# Varying a nanobody against a Desulfobulbaceae host-attachment protein

The target is the protein required for attachment to host cells from Desulfobulbaceae, possibly a single domain of it: MNIYLYAVNDTPRVEKLAASIGPIAGAQVIRLGEDFTFDRCHNRGMRNDDIFVLVLDGVAELKRFLNNKELLADFRLVILLADNSQQMAVQAHALMPRFISHLDRDIDEIICVFERMIRFCGRSER

The starting nanobody, numbered sequentially rather than by an antibody scheme: QVQLQESGGGLVQAGGSLRLSCAASGSLSDGFSMGWYRQAPGKQREFVAISSSSYTLEAGSVKGRFTISRDNAKNTVYLQMNSLEPEDTAVYYCNVMDILGNYWGQGTQVTVSA

Structure prediction before any mutation:
Amino acid sequence: MNIYLYAVNDTPRVEKLAASIGPIAGAQVIRLGEDFTFDRCHNRGMRNDDIFVLVLDGVAELKRFLNNKELLADFRLVILLADNSQQMAVQAHALMPRFISHLDRDIDEIICVFERMIRFCGRSER
Amino acid sequence: QVQLQESGGGLVQAGGSLRLSCAASGSLSDGFSMGWYRQAPGKQREFVAISSSSYTLEAGSVKGRFTISRDNAKNTVYLQMNSLEPEDTAVYYCNVMDILGNYWGQGTQVTVSA
Repeated sequence: MNIYLYAVNDTPRVEKLAASIGPIAGAQVIRLGEDFTFDRCHNRGMRNDDIFVLVLDGVAELKRFLNNKELLADFRLVILLADNSQQMAVQAHALMPRFISHLDRDIDEIICVFERMIRFCGRSER
Repeated sequence: QVQLQESGGGLVQAGGSLRLSCAASGSLSDGFSMGWYRQAPGKQREFVAISSSSYTLEAGSVKGRFTISRDNAKNTVYLQMNSLEPEDTAVYYCNVMDILGNYWGQGTQVTVSA
């Protein structure tokens, strides 16, 4: 299982998130930046139930994904908004994510979401 | 497995009101959200409103006319639709947004006549 993490800005918080989610299920975190194209997802051997994390800074980036939302349909989509506007949150729901939150939320709560999502994919309880 | 049961659609004259409801049952996480999307003929499905544990949001096109509410004890979401216009004519889909899955109702038709 792969986790694709899209972020244009590699802030310390984005780096901490990436470092924290990879070990949860031994998943490989694949970092995507501003040079991301949707055909790169196809070329990386994308699978059903892979997790796609979008860290979005503004409406322009969100619209790019909205115009290509069918290419995201096979993923478990997580959206983390760096912009606190209510308008951004409303528009992000058009991507039909599994989870949406602000990036500045308690990071341990965000990590807990990933633990629960990954465990749903058949991980045995211990 | 999650099942959604929608009700409350129908035919109404412009300026009228309808109340949609949707009850969810099955295996859900502790923090799921419930909402409504709609799809008019020949158009893409569009967001209408959502209620989560921490917020509610309504799309700009329905702001001030539609109000979402939720009964957490019954896992039921309601959409109060006031001042209906012919452009509100669509199939309305209940949605559960959950970390375990995105779940959809079968849809309920709302038709607003001029």

All structures here are computational predictions, and every outcome comes from scoring the modelled interface, not from measurement.

## 1. M97->Q and N102->G

In the binder's CDR3, M97 packs against target P97, R98 and I100, while N102 hydrogen-bonds to the backbone of target M96 and P97. Mutating both is predicted to be severely damaging. The model cannot place the variant with confidence, perhaps because this early interface depends on those CDR3 contacts. The starting design remains the parent sequence.

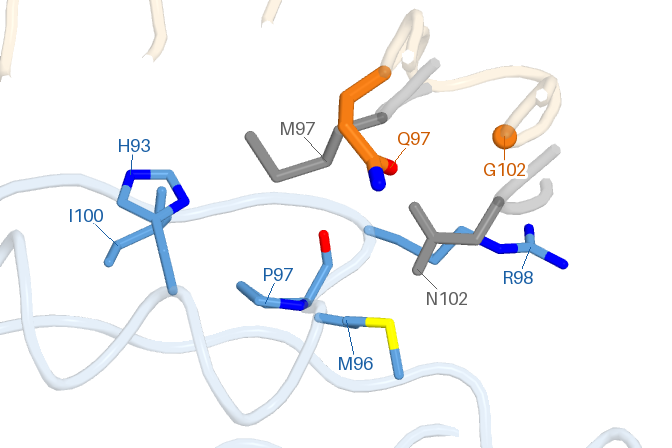
M97->Q and N102->G near target M96, P97, R98 and I100, with old side chains gray, new ones orange and target residues blue. Here and below, any dashes link polar atoms that lie close in one sampled model; only those that persist from model to model count as bonds in the text.

## 2. S54->T and L100->Q

S54 in CDR2 has no lasting target contact, and L100 in CDR3 rests on target F120. The variant is superior by the score and becomes the parent sequence. T54 still makes no consistent contact, while Q100 gives up F120 and forms a backbone hydrogen bond with target R98. That bond may help, though the two mutations cannot be separated.

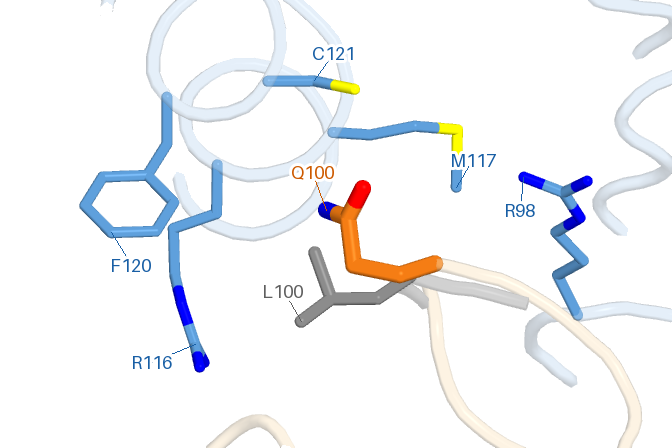
L100->Q beside target R98, R116, M117 and F120.

## 3. D30->W, I50->N and S53->D

D30 in CDR1 grazes target R116. In CDR2, I50 packs against target H93 and S53 makes no stable contact. The combination is computed to be favorable, and all three mutations carry forward.

W30 spreads across target R105, E109, V113 and R116, N50 keeps the H93 contact, and D53 forms a salt bridge with R105. A broad indole ring suits valine and the aliphatic stems of charged residues. Both this packing and the charge pairing plausibly outweigh a lost hydrogen bond from binder Q44 to target K69.

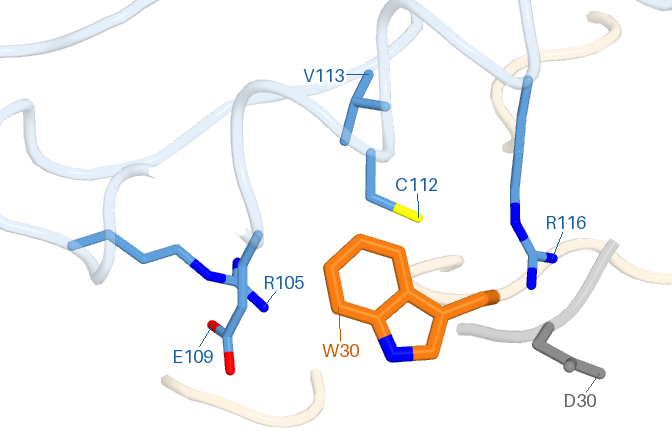
D30->W among target R105, E109, V113 and R116.

## 4. G31->P, M97->Q and N102->G

G31 in CDR1 only brushes target F99. Binder M97 lies against target P97 through I100, and N102 bonds to the backbone of target M96 and P97. This variant is predicted to be advantageous and becomes the parent sequence.

P31 packs against target F99 and V113, Q97 hydrogen-bonds to target R98, and G102 keeps little contact. Binder W30 gains a backbone hydrogen bond with target R116 and T54 bonds to target S101, while CDR3 loses its backbone bonds with R98. The same CDR3 pair was damaging in variant 1, so context matters: proline, the intervening mutations or both may supply the support it needs.

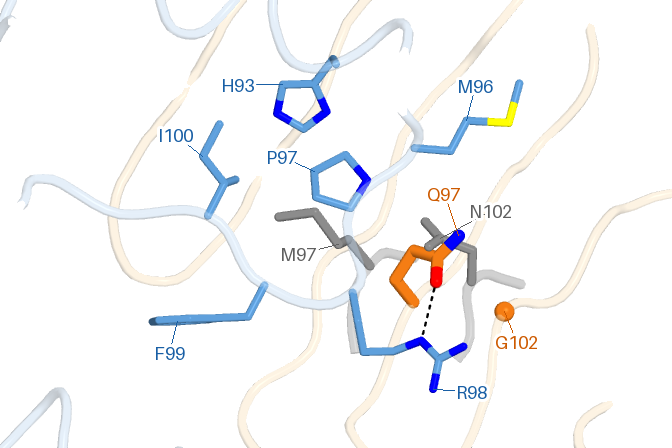
M97->Q and N102->G alongside target M96, P97, R98, F99 and I100.

## 5. N50->F, Y55->R and A59->T

Within CDR2, N50 contacts target H93, Y55 packs against target A89, I100 and S101, and A59 skims target V90. By the model, the variant is far less likely to bind and is dropped. F50 and T59 keep similar contacts, but R55 turns to hydrogen-bond with target N84. Binder T54 also loses its bonds to target S101 and R105. The new polar contacts apparently cannot replace these and the ring's packing.

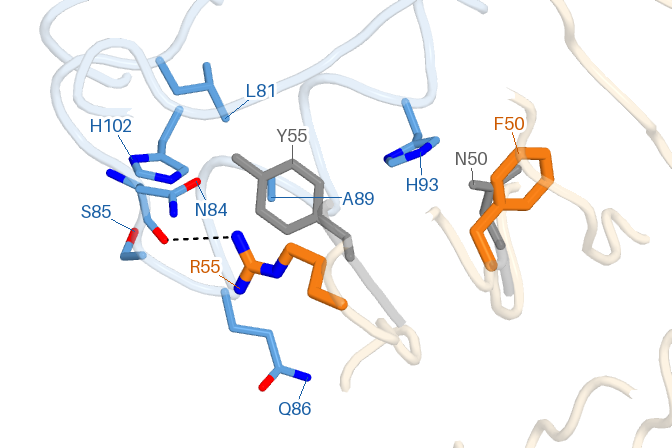
Y55->R and N50->F near target N84, A89 and H93.

## 6. W30->D, N50->I and Q100->N

Binder W30 covers target C112, V113 and R116, N50 meets target H93, and Q100 lightly touches target R98 and F120. The result is much inferior by the score, so the parent stands. I50 still meets H93 and N100 reaches F120, but D30 retains only the backbone bond with R116. Binder Q97 also loses target R98. Stripping the large ring off the helix is a likely cost.

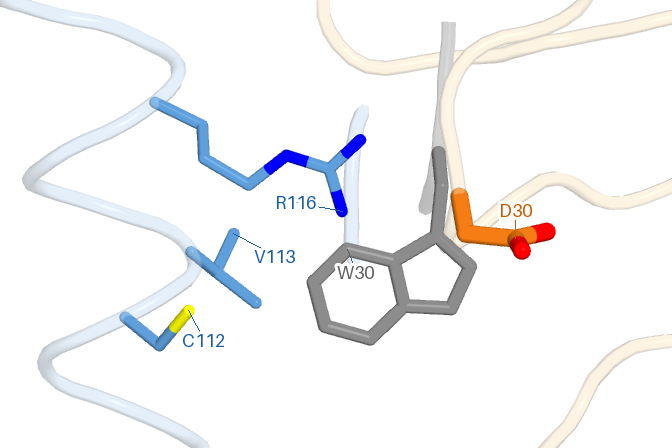
W30->D opposite target C112, V113 and R116.

## 7. P31->G, N50->E and E58->D

Binder P31 sits against target F99 and V113, N50 against target H93, and E58 at the fringe of target V90. These mutations are computed to be strongly unfavorable and are discarded. No reliable binding pose emerges. Glycine could loosen CDR1 and remove its nonpolar contact, and a charge at position 50 could be costly, but neither is tested alone.

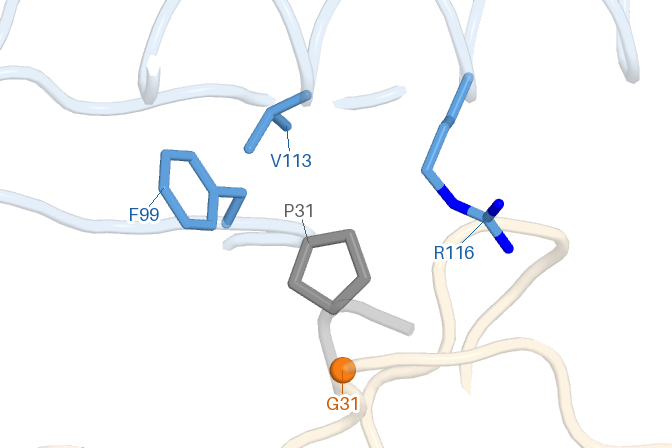
P31->G, laid onto the parent's pose, with target F99, V113 and R116.

## 8. S29->D and L57->A

S29 in CDR1 grazes target R116, while L57 in CDR2 packs against target Q86, A89 and V90. The variant is inferior by the score and is not kept. D29 forms no salt bridge with R116, and A57 contacts V90 and H93 but loses Q86 and A89. A methyl group probably covers this helix less well than leucine does.

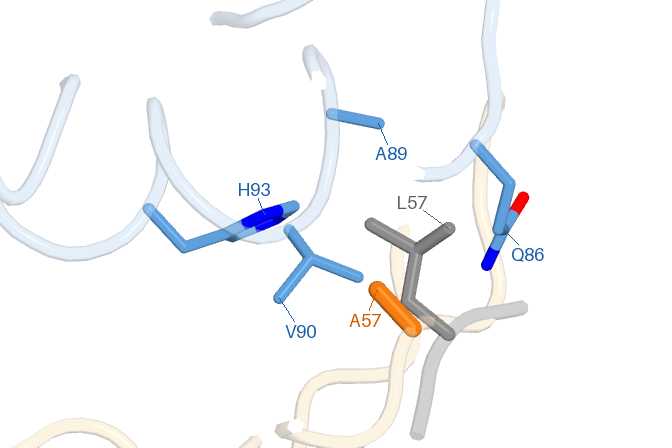
L57->A facing target Q86, A89, V90 and H93.

## 9. Y55->I, G101->Q and G102->Q

Binder Y55 spans target A89, I100 and S101, and the two CDR3 glycines hardly reach target R98. The model predicts heavy damage, leaving the parent in place. I55 contacts target I100 and H102 but not A89, and the glutamines add almost nothing. Binder T54 trades its S101 and R105 bonds for one to the target I100 backbone. Isoleucine may lack the reach to bridge helix and strand.

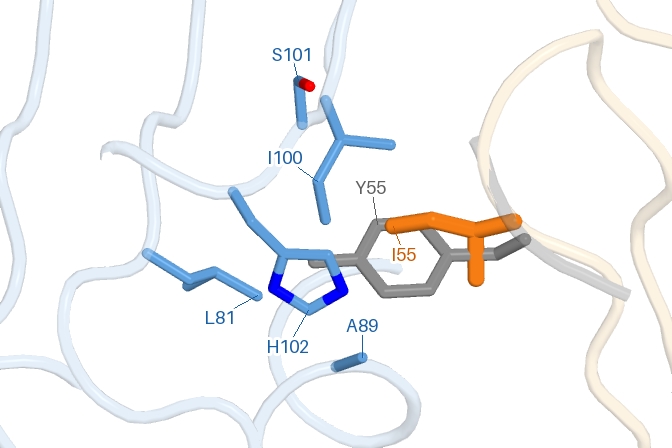
Y55->I near target A89, I100, S101 and H102.

## 10. N50->V, Y55->T and G102->L

Binder N50 touches target H93, Y55 packs on target A89, I100 and S101, and G102 brushes target R98. Predicted binding becomes much less likely, and the variant is set aside. V50 keeps H93 and L102 finds target M96, but T55 makes no lasting contact and T54 loses its hydrogen bonds. CDR2's weakened hold on the strand probably outweighs the added CDR3 packing.

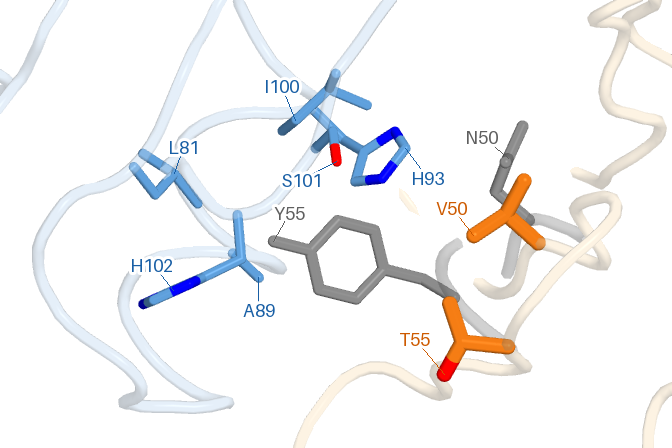
Y55->T and N50->V around target A89, H93, I100 and S101.

## 11. D53->H, Y55->I and G102->V

In the parent sequence, D53 now only skims target R105. Y55 lies against target A89, I100 and S101, and G102 grazes target R98. This set is computed to be highly unfavorable and is not retained. H53 hydrogen-bonds to target E109 and V102 packs against R98, but binder Q97 loses its R98 bond and T54 its R105 bond. I55 again misses A89, suggesting that hydrophobicity alone is insufficient here.

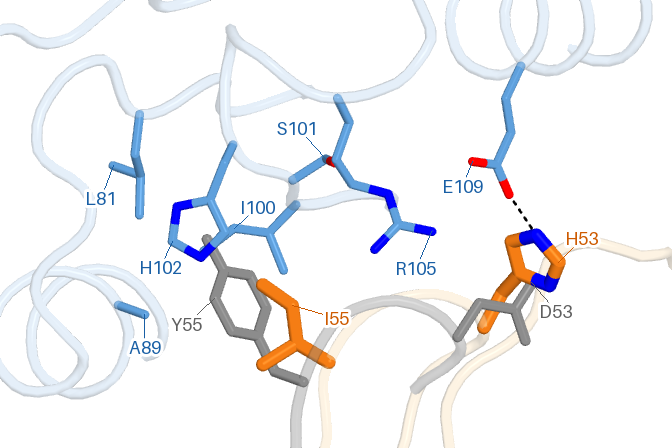
Y55->I and D53->H with target A89, I100, H102, R105 and E109.

## 12. P31->Y, T54->W and G102->E

Binder P31 contacts target F99 and V113, T54 hydrogen-bonds to target S101 and R105, and G102 scarcely meets target R98. By the score, the variant is far inferior and goes no further.

W54 packs broadly on target I100, S101, H102 and R105, and bonds to the I100 backbone in place of threonine's partners. Y31 loses V113 and E102 remains peripheral. Binder W30 and Q97 also lose hydrogen bonds, so extra bulk may disturb the wider fit.

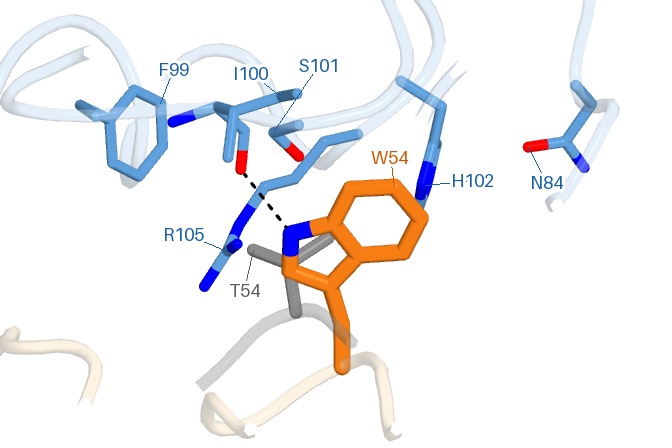
T54->W against target I100, S101, H102 and R105.

## 13. Y55->N, L57->Y and G101->P

Binder Y55 rests on target A89, I100 and S101, L57 on target Q86, A89 and V90, and G101 barely reaches target R98. The mutations are predicted to be very damaging, and none is kept. Y57 preserves leucine's contacts and adds target H93, while P101 stays marginal. N55 disengages, however, and T54 loses target S101. A ring at 57 does not appear to substitute for one at 55.

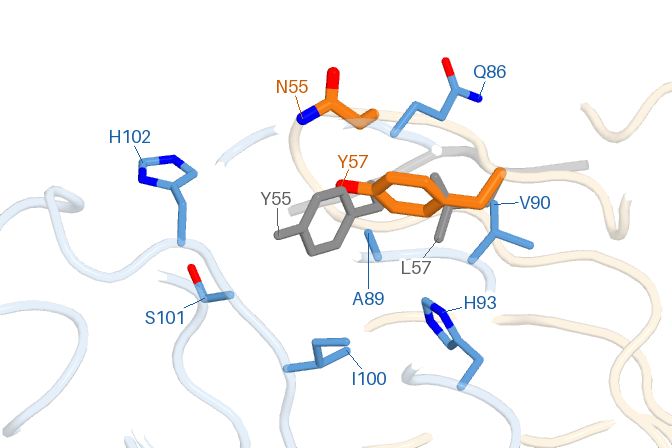
L57->Y and Y55->N beside target Q86, A89, V90, H93 and I100.

## 14. W30->R and L57->R

Binder W30 packs against target C112, V113 and R116, and L57 against target Q86, A89 and V90. With two arginines, the variant is much less likely to bind by the model and is rejected. Its pose is too uncertain to interpret. Both mutations put charge on partly nonpolar surfaces, and R30 might also be repelled by target R116.

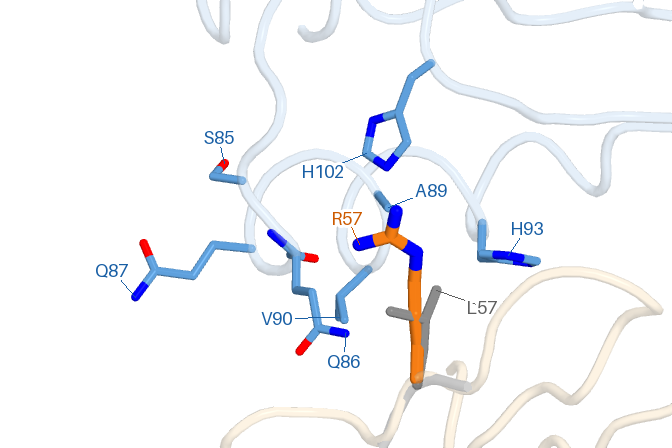
L57->R, superimposed on the parent's pose, near target Q86, A89 and V90.

## 15. P31->E, Y55->F and I99->V

Binder P31 meets target F99 and V113, and Y55 meets target A89, I100 and S101. I99 in CDR3 packs against target R116, M117 and F120. The trio is predicted to be tolerated, scoring about the same, and the parent stays.

F55 keeps tyrosine's partners and adds target H93 and H102, suggesting that the ring matters more than the hydroxyl. E31 swaps packing for a salt bridge with target R105, and the shorter V99 loses F120. Gains and losses may be cancelling.

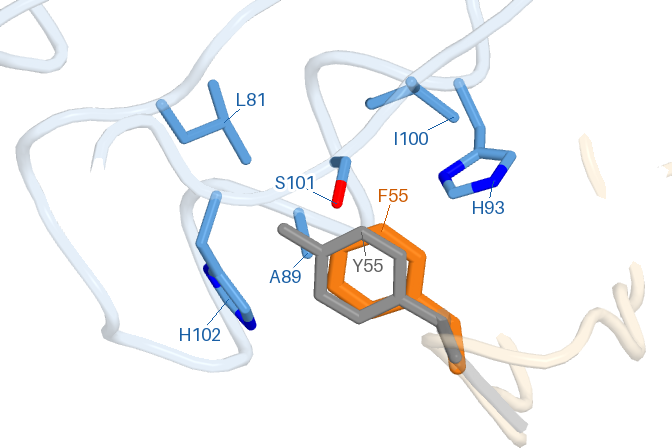
Y55->F among target A89, H93, I100, S101 and H102.

## 16. N50->L, I99->T and G101->M

Binder N50 contacts target H93, I99 lies on target R116, M117 and F120, and G101 brushes target R98. The computed effect is sharply unfavorable, so the parent is unchanged. L50 and M101 find no new partners. T99 contacts target V113 and R116 but leaves M117 and F120, and T54 loses its hydrogen bonds. Since the similarly sized valine was in a tolerated variant, threonine's polarity may be part of the problem.

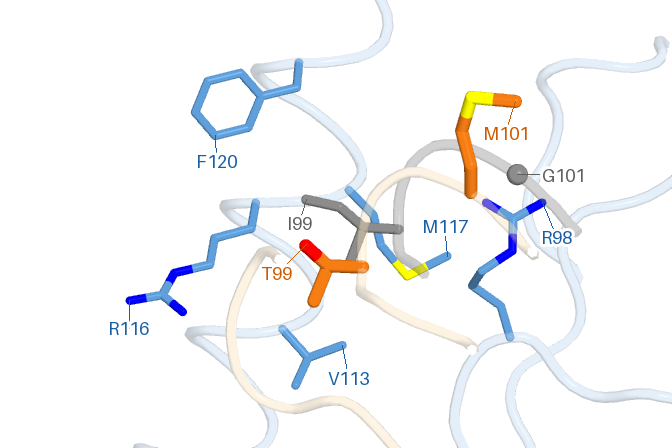
I99->T and G101->M with target R98, V113, R116, M117 and F120.

## 17. P31->W, Y55->L and E58->F

Binder P31 packs against target F99 and V113, Y55 against target A89, I100 and S101, and E58 skirts target V90. This variant proves far inferior by the score and is discarded. W31 extends to target C112 and R116, but neighboring W30 loses R116, as if the rings compete. L55 contacts only target H102 and F58 remains peripheral, so the lost ring at 55 may also contribute.

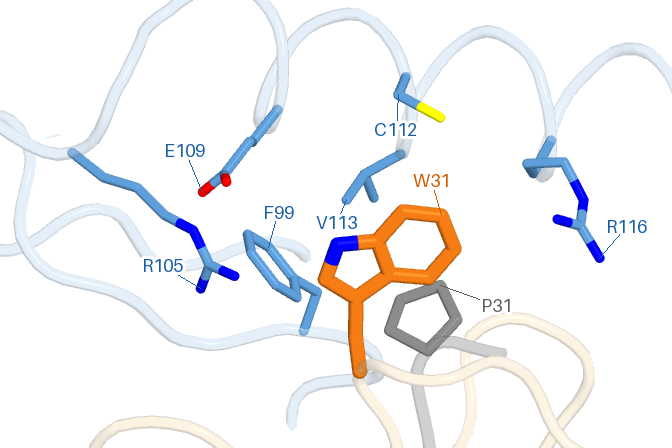
P31->W near target F99, C112, V113 and R116.

## 18. L57->V, E58->S and G102->L

Binder L57 covers target Q86, A89 and V90, while E58 and G102 only graze target V90 and R98, respectively. A large penalty is predicted, and the parent remains. V57 loses A89, and S58 and L102 make little contact. Binder Y55 gains a hydrogen bond to target H93, but T54 loses its bonds to target S101 and R105. The small local changes do not explain so large a drop, though a shift of CDR2 might.

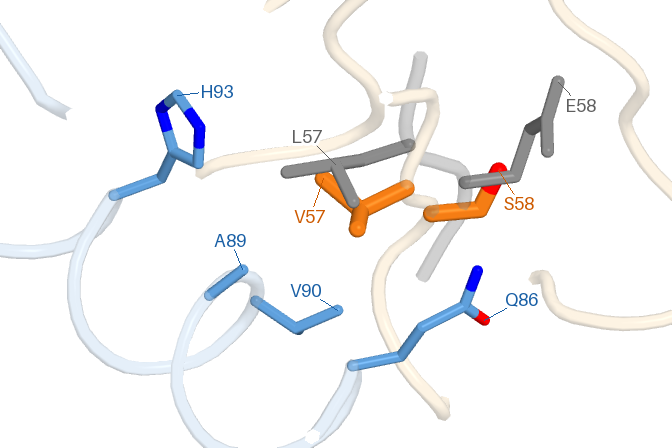
L57->V and E58->S opposite target Q86, A89, V90 and H93.

## 19. P31->Y and T54->R

Binder P31 rests against target F99 and V113, and T54 hydrogen-bonds to target S101 and R105. The model finds this pair strongly unfavorable, and it is not adopted. R54 forms a salt bridge with target E109 but also brings positive charge close to R105. Y31 again loses V113, and binder Y55 loses target A89 and I100. Repulsion and poorer packing probably both count.

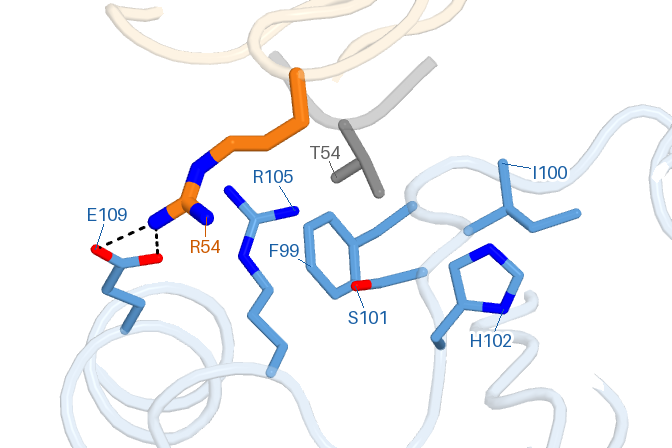
T54->R near target S101, R105 and E109.

## What this target wants from a binder

The best design is variant 4, which is far superior to the start by the score and has a confidently predicted interface. It carries D30->W, G31->P, I50->N, S53->D, S54->T, M97->Q, L100->Q and N102->G.

Its sequence: QVQLQESGGGLVQAGGSLRLSCAASGSLSWPFSMGWYRQAPGKQREFVANSSDTYTLEAGSVKGRFTISRDNAKNTVYLQMNSLEPEDTAVYYCNVQDIQGGYWGQGTQVTVSA

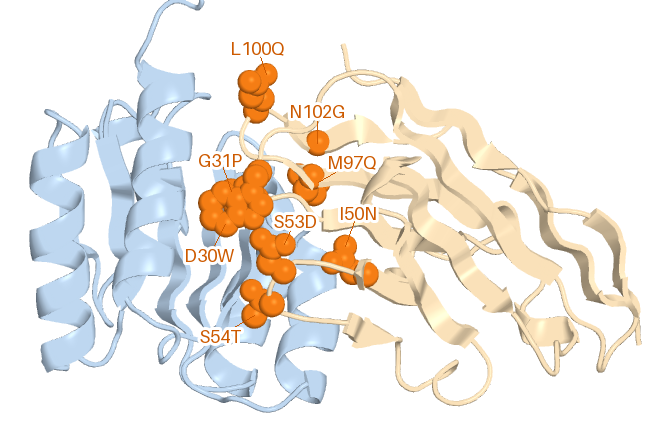
The whole final complex, with the target pale blue, the binder pale orange and side chains that differ from the start as orange spheres.

Because mutations came in groups, individual preferences are inferences. On the target helix bearing C112, V113, R116, M117 and F120, the predictions favor a large aromatic at binder position 30 and a branched nonpolar residue at 99. Compact proline at 31 fits against target F99 and V113, although glutamate reaching for R105 appears tolerated.

In CDR2, the predictions favor a small hydroxyl-bearing residue at 54, bonding to target S101 and R105. They also favor tyrosine or phenylalanine at 55, bridging target A89 and the I100 strand, and leucine at 57 over target Q86, A89 and V90. Asparagine at 50 serves against target H93, though contacts do not show why it would beat the alternatives.

Binder Q97 supplies a hydrogen bond to target R98. The never-mutated framework residues Y37, F47 and W104 complete the interface around target V90, H93 and M96.

The predictions argue against removing the rings at binder 30 and 55, shortening 57, adding bulk at 31 or 54, and placing positive charge near the target's arginines. No variant that enlarges the glycines at 101 or 102 improves on its parent. New contacts offer little predicted benefit when established ones are lost, especially the hydrogen bonds of T54.